Our target is an Hpt domain-containing protein from Bdellovibrio sp.

Its sequence is: MSEKIDIPLDARLKYVERRKQDLADCRTAISKLDFKCLERVGHQIKGNATTFGFDELSTIAIEMENQALKKDVEKLKTTLKKFETYLARLK

Our starting minibinder is: SPKKYDYDLKLREIEEDGEKVTVAEFKFYDKNGKNVIDVTFYLREVDGKLKVKIIVKHKGKVFEMRYTTKGISKKDIIDSAIDMADVFV

The two are predicted to dock like this:
Amino acid sequence: MSEKIDIPLDARLKYVERRKQDLADCRTAISKLDFKCLERVGHQIKGNATTFGFDELSTIAIEMENQALKKDVEKLKTTLKKFETYLARLK
Amino acid sequence: SPKKYDYDLKLREIEEDGEKVTVAEFKFYDKNGKNVIDVTFYLREVDGKLKVKIIVKHKGKVFEMRYTTKGISKKDIIDSAIDMADVFV
């Protein structure tokens, strides 16, 4: 049984667009020290990123969720940079 | 902002292979009341973890997603279903 499904190209592209919206929300959240927002976004992305073929994004989301739980602002800033860099590499 | 879609949500429990499964069924409708996508969550507790299966039905095609988590809130389920509708439609 495969855990991955052939996702249509347009759905994959829309998925990435919505994750860019998440990144913007996370940057706002960190500036306000809204760790619950960062935790929630990380939790949701880890649940679906692998299915859309974005395993590294799932790893980034797990890091973000854990760092938000620890309220580790400096690691969160680093992780959001990874998030941005990864999304910028996707087409 | 206006919502892109209206939706109905039905929550129920079923038994599958002797285990309780919580089922959250979303039907999304366009502005004309036409059903455009269905998103269904199946939630099964196994070994202290929650196994989640999501079935998306869109334009006669079926997509399946699976993951394991410590837990999921009703708000998380709703947000995830809306996210899937926006991604596929």

Nothing here has been measured: every structure and every effect on binding is a prediction.

We begin with R66Q, on the binder's fifth strand, where Arg66 has no lasting contact with the target. In our computational screen, this edit is predicted to leave binding about unchanged. Gln66 only grazes the target's Gly47, so we have apparently traded one uninvolved polar side chain for another. The starting sequence remains the working design.

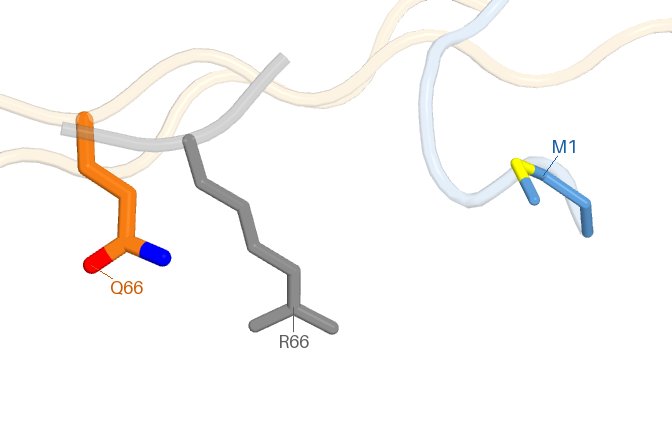
R66Q near the target's Met1, with the old side chain in gray, the new one in orange and target residues in blue. Here and below, any dashes link polar atoms that lie close in one sampled model; some don't hold up in repeat predictions, and the text doesn't count them.

The next mutant pairs R66I with T69K on the same strand, where Thr69 rests against the target's His43. Following these edits, the target is expected to be bound better. The binder shifts position, and Ile66 lies against the target's Lys4, making a backbone-to-backbone hydrogen bond with it. The binder's Glu64 gains a salt bridge to that lysine, although its Asp83 loses one to the target's Arg18, and Lys69 merely brushes the target's Gly47. Isoleucine suits strands and may help this one pair with the target's N-terminal loop, but we cannot divide the credit. Both edits enter the working design.

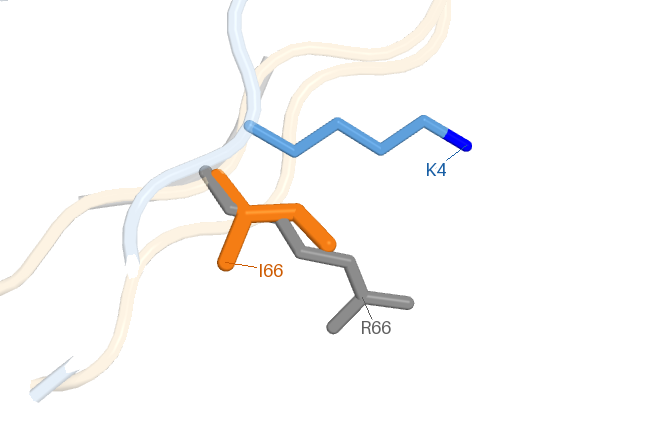
R66I beside the target's Lys4, with the old binder laid onto the new pose.

Now take F88Y, in the binder's helix, where Phe88 sits against the target's Pro8 and Ala11. In the model, this edit seems to hurt binding badly, and no reliable bound arrangement emerges. Tyrosine adds only a hydroxyl, so this nonpolar spot probably lacks the room or the hydrogen-bonding partner for it. We keep phenylalanine.

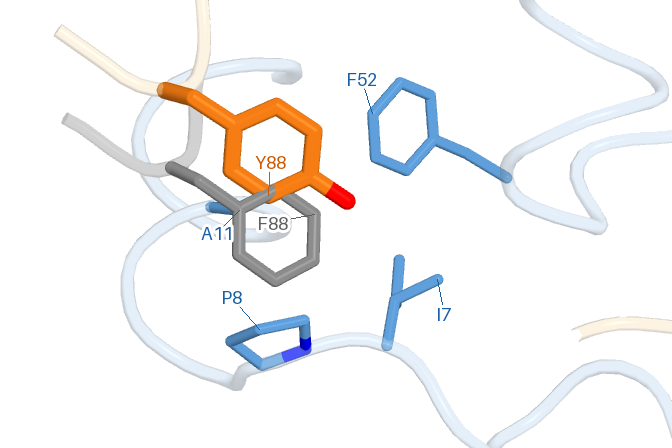
F88Y among the target's Ile7, Pro8, Ala11 and Phe52.

We make the same substitution on the fifth strand with F63Y, where Phe63 touches the target's Asp6 and Pro8. Our screen predicts much stronger binding. Tyr63 keeps both partners, while elsewhere the binder's Lys69 forms a salt bridge to the target's Asp55, and its Ile66 and Ile72 reach the target's Met1 and Lys46. A hydroxyl may be comfortable beside a polar residue like Asp6, though the local contacts do not explain so large a gain. Tyr63 joins the working design.

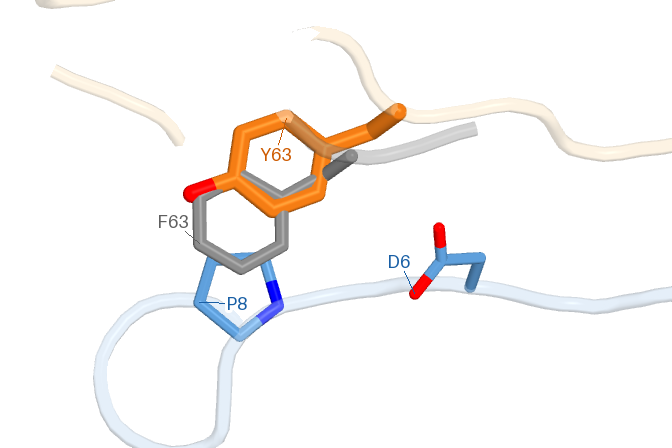
F63Y beside the target's Asp6 and Pro8.

Back in the helix, we combine M84T, D86Q and V87A. On the target, Met84 touches Thr51 and Phe52, Asp86 makes a salt bridge to Arg18 and a backbone hydrogen bond to Lys14, and Val87 contacts Ala11, Lys14, Tyr15 and Phe52. With these edits, the target should be bound better, according to the prediction. Thr84 hydrogen-bonds to Asn48 and still touches Phe52, Gln86 hydrogen-bonds to Arg18, and Ala87 retains Tyr15 and Phe52. The binder's Asp83 also regains its bridge to Arg18, and its Ser80 bonds to the backbone of the target's Gln44. Smaller side chains at 84 and 87 may let the helix settle closer, though no edit is tested alone. All three carry forward.

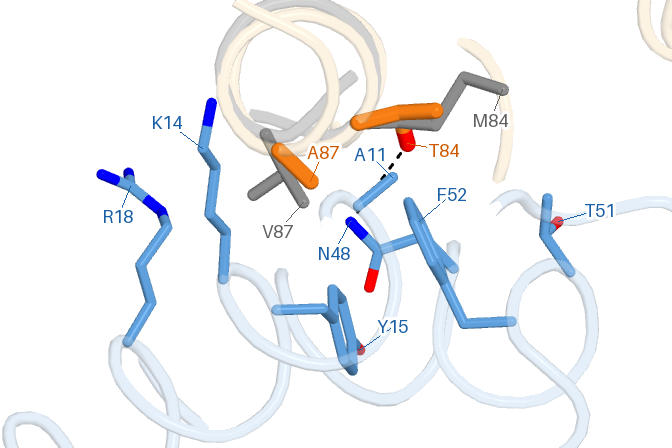
V87A and M84T facing the target's Tyr15, Asn48, Thr51 and Phe52.

F41I changes a residue on the binder's third strand that has no regular target partner. Computationally, it seems not to matter for binding. Ile41 also stays clear of the target, which probably explains the indifference, despite a few contacts changing elsewhere. The working design stands.

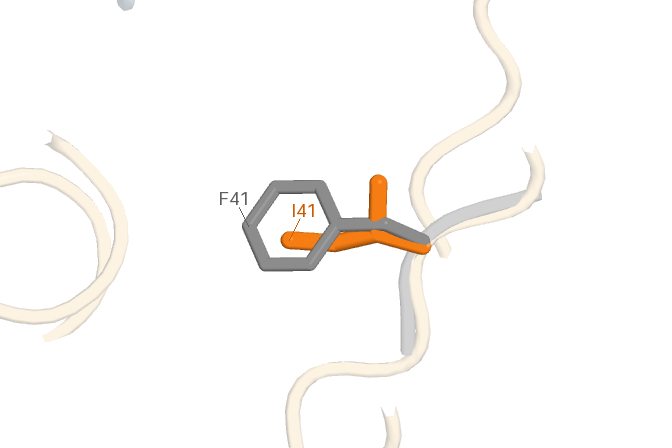
F41I, with no target residue close enough to draw.

Next come P2N, K31E and I77V. Pro2 and Lys31 lie in binder loops without sustained target contact, and Ile77, in the helix, skims the target's Gly47. In the screen, this mutant is predicted to bind far more weakly. Asn2 grazes the target's Arg18, while Glu31 and Val77 make no lasting contact. The binder's fifth strand picks up backbone bonds to the target's Met1 and Glu3, and its Lys69 loses the bridge to Asp55. That rearrangement may be the cost, but its cause is unclear. We adopt none of these edits.

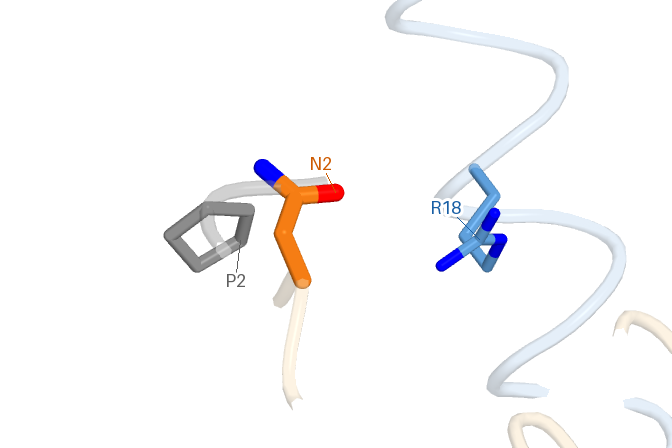
P2N near the target's Arg18.

Another mutant couples I77V, at that light contact with Gly47, to Y5L, where the binder's loop residue Tyr5 has no steady partner on the target. Here the target is expected to be bound far worse, and the model cannot place the binder with confidence. Tyr5 might support the binder's own fold, but the contacts offer no explanation. We set both aside.

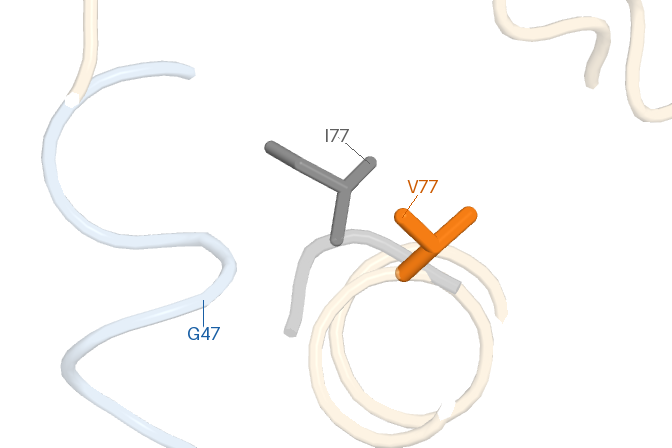
I77V near the target's Gly47, with the mutant laid onto the earlier design's pose.

We now pair Q86N with F88Y. In the working design's helix, Gln86 hydrogen-bonds to the target's Arg18, and Phe88 nestles among its Ile7, Pro8, Ala11 and Phe52. The pair seems to hurt predicted binding severely, leaving no trustworthy complex. Asparagine has a shorter reach than glutamine, but F88Y had this effect by itself, so we learn little about Asn86. Neither is kept.

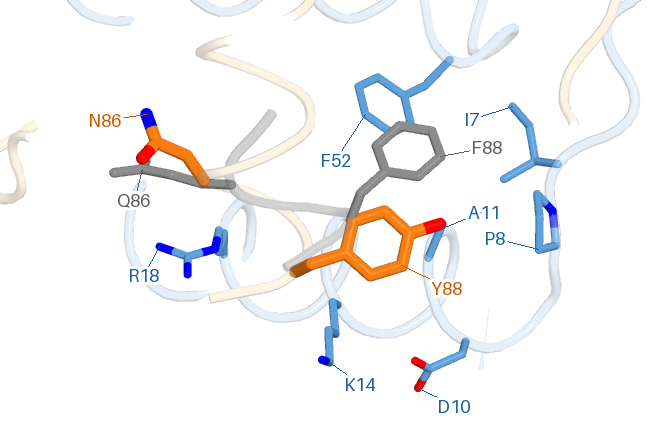
F88Y and Q86N, with the target's Ile7, Pro8, Ala11, Arg18 and Phe52.

Consider T22D, K61E and I72V. Thr22 and Lys61, on the binder's second and fifth strands, do not engage the target, and the loop residue Ile72 lightly touches its Lys46, Ser58 and Ile62. Our screen predicts essentially unchanged binding. Val72 keeps those light contacts, and the new acidic residues find no partners, so these positions appear peripheral. We stay with the working design.

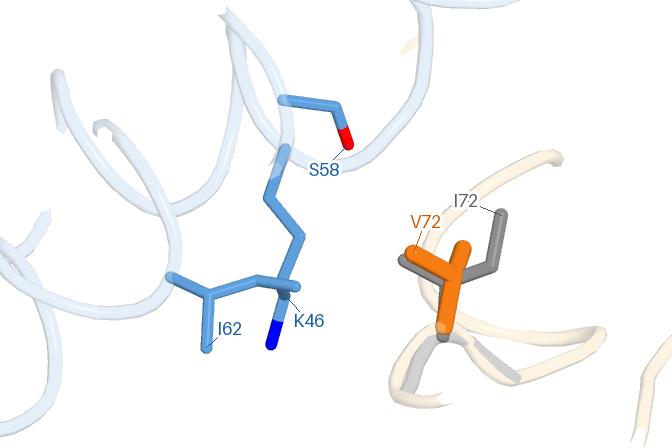
I72V near the target's Lys46, Ser58 and Ile62.

Then we have M65F, T84L and A87L. The fifth strand's Met65 touches the target's Ile5, Ile7 and Thr51, Thr84 bonds to its Asn48, and both Thr84 and Ala87 meet its Phe52, with Ala87 also on Tyr15. Following these edits, the target is predicted to be bound much worse. Leu87 reaches further, to Lys14 and Arg18, but Leu84 gives up the hydrogen bond and Phe65 loses Ile5. The strand's backbone bonds to the target's Lys4 and Asp6 disappear too. Together, the bulkier side chains may prise the strand away from the loop, and we discard them.

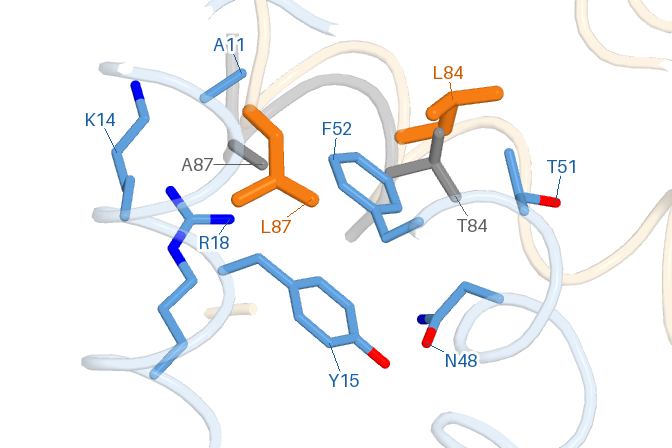
A87L and T84L facing the target's Lys14, Tyr15, Arg18, Asn48 and Phe52.

K31E now appears alone, at the binder loop position where lysine has no target partner. In the model, it seems not to matter for binding. Glu31 has no partner either, which suggests that this charge reversal did not drive the earlier loss with P2N and I77V. We retain Lys31.

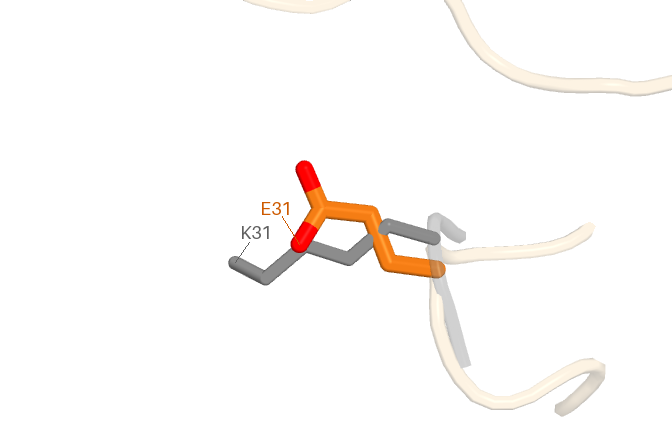
K31E, with no target residue within drawing range.

The next mutant carries I66A, Y67L and I72H. Ile66 pairs with the target's Lys4, and Ile72 brushes its Lys46, Ser58 and Ile62. Tyr67, also on the fifth strand, lies against the target's Glu3, Thr50 and Thr51 and hydrogen-bonds to Thr51. The screen predicts far weaker binding, with no dependable placement of the binder. Alanine offers less packing surface, and leucine lacks tyrosine's ring and hydroxyl, so the strand plausibly loses its grip, though we cannot single out one edit. The working design is unchanged.

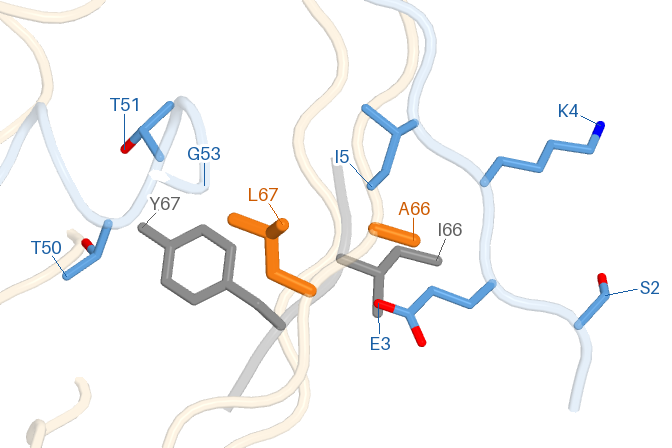
Y67L and I66A beside the target's Glu3, Lys4, Thr50 and Thr51.

Now we combine I54M, D83R and F88L. Ile54, on the binder's fourth strand, touches the target's Thr51. Asp83 forms salt bridges to the target's Arg18 and Arg19 and hydrogen-bonds to its Asn48, while Phe88 occupies the nonpolar patch around Ala11. After these edits, the target is expected to be bound far worse, and no convincing complex forms. An arginine facing two arginines is likely to be repelled, and leucine may fill the patch poorly, but the effects are entangled. All three are dropped.

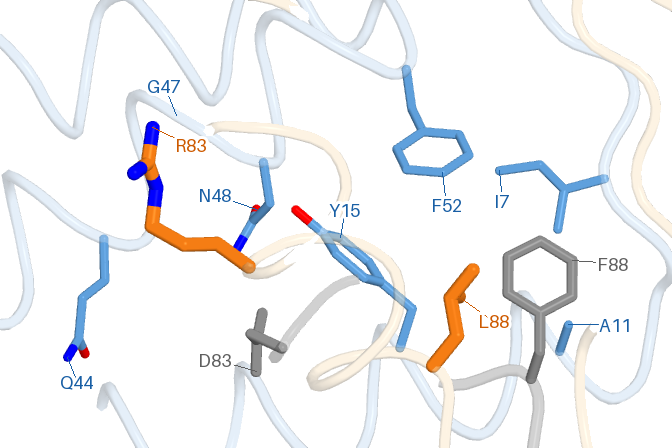
F88L and D83R, with the target's Ile7, Ala11, Gln44, Asn48 and Phe52.

With Y63F, K69T and T84F, we restore two starting residues and put a ring on the helix. On the target, Tyr63 touches Asp6 and Pro8, and Thr84 bonds to Asn48. Lys69 bridges to Asp55, hydrogen-bonds to Thr59 and lies along Thr50 and Ser58. This combination seems to hurt binding in the model. Phe63 keeps only Pro8, Thr69 just grazes Thr50, and Phe84 contacts Asn48, Thr51 and Phe52 without a hydrogen bond. The added packing apparently cannot make up for the lost interactions, so we keep the working design.

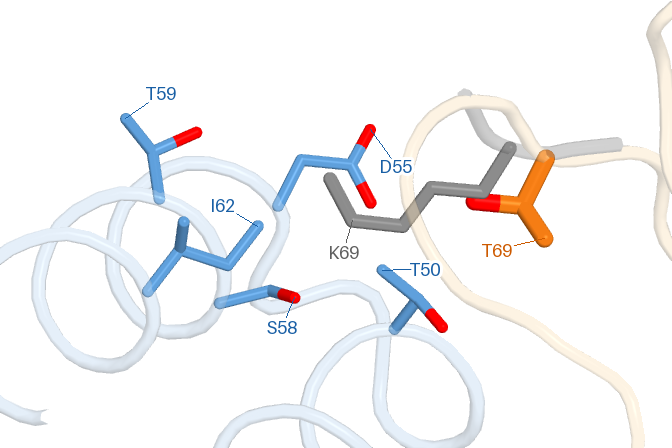
K69T near the target's Thr50, Asp55, Ser58 and Thr59.

In the helix, we try I77V with I82E. Ile77 skims the target's Gly47, and Ile82 has no stable contact. Our screen predicts about the same binding. Val77 still skims Gly47, and Glu82 finds no partner. Valine thus looks tolerable here, casting suspicion on P2N and Y5L in the earlier mutants without proving either responsible. Neither edit carries forward.

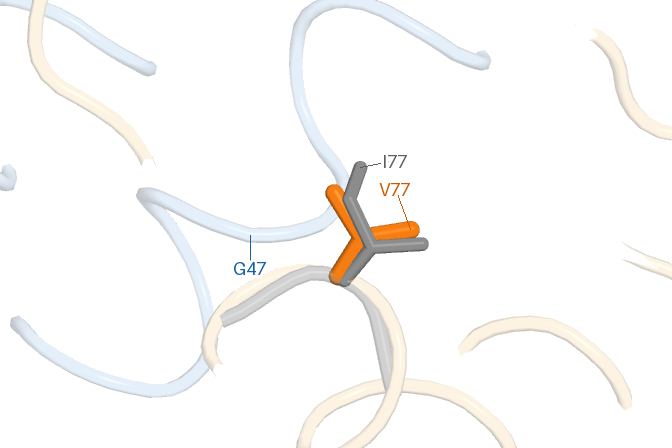
I77V beside the target's Gly47.

I66T returns us to the strand residue that packs and pairs with the target's Lys4. Following this edit, the target is predicted to be bound far worse. Thr66 holds no steady contact, the binder's Glu64 loses its backbone bond to the target's Asp6, and its Met65 lets go of Ile5. Threonine is branched like isoleucine and also suits strands, so the larger nonpolar surface is probably what matters, consistent with neither arginine nor glutamine engaging Lys4. We keep Ile66.

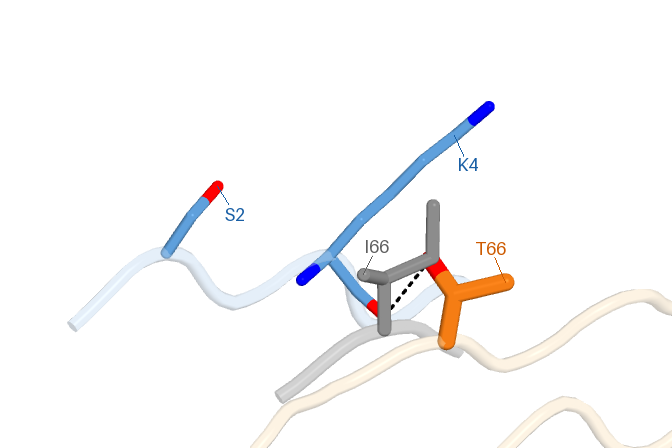
I66T beside the target's Ser2 and Lys4.

The best design overall is therefore the working design, carrying F63Y, R66I, T69K, M84T, D86Q and V87A. It is predicted to bind far better than the start, with a confidently modelled interface.

Its sequence is: SPKKYDYDLKLREIEEDGEKVTVAEFKFYDKNGKNVIDVTFYLREVDGKLKVKIIVKHKGKVYEMIYTKKGISKKDIIDSAIDTAQAFV

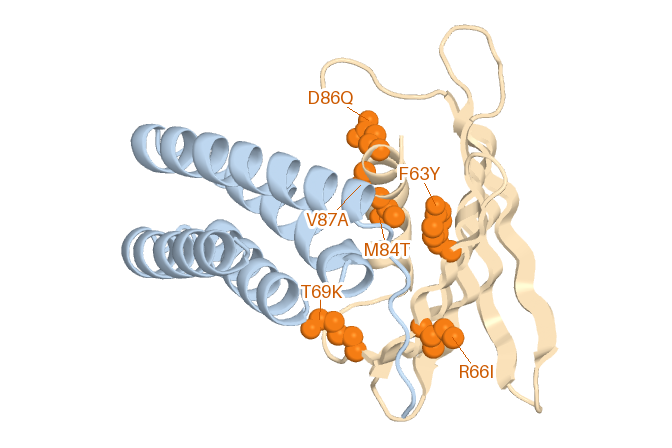
The whole final complex, with the target in pale blue, the binder in pale orange and side chains that differ from the start as orange spheres.

So what does this target want? The predictions favor a binder strand that pairs with its N-terminal loop through the backbones of Glu64 and Ile66. Single edits support tyrosine at 63 and nonpolar isoleucine at 66. The modelled contacts also favor methionine at 65, tyrosine at 67 for the target's Thr51, and a long, positive side chain at 69 for its Asp55.

Along the binder's helix, the predictions favor an acid at 83 facing the target's Arg18 and Arg19, and phenylalanine at 88 in the nonpolar patch. Grouped edits point to a small hydrogen-bonding residue at 84, glutamine at 86 and a small residue at 87. The clearest things to avoid are tyrosine at 88 and threonine at 66. With less certainty, the predictions also warn against a positive charge at 83 and extra bulk where the binder meets the target's Thr51 and Phe52.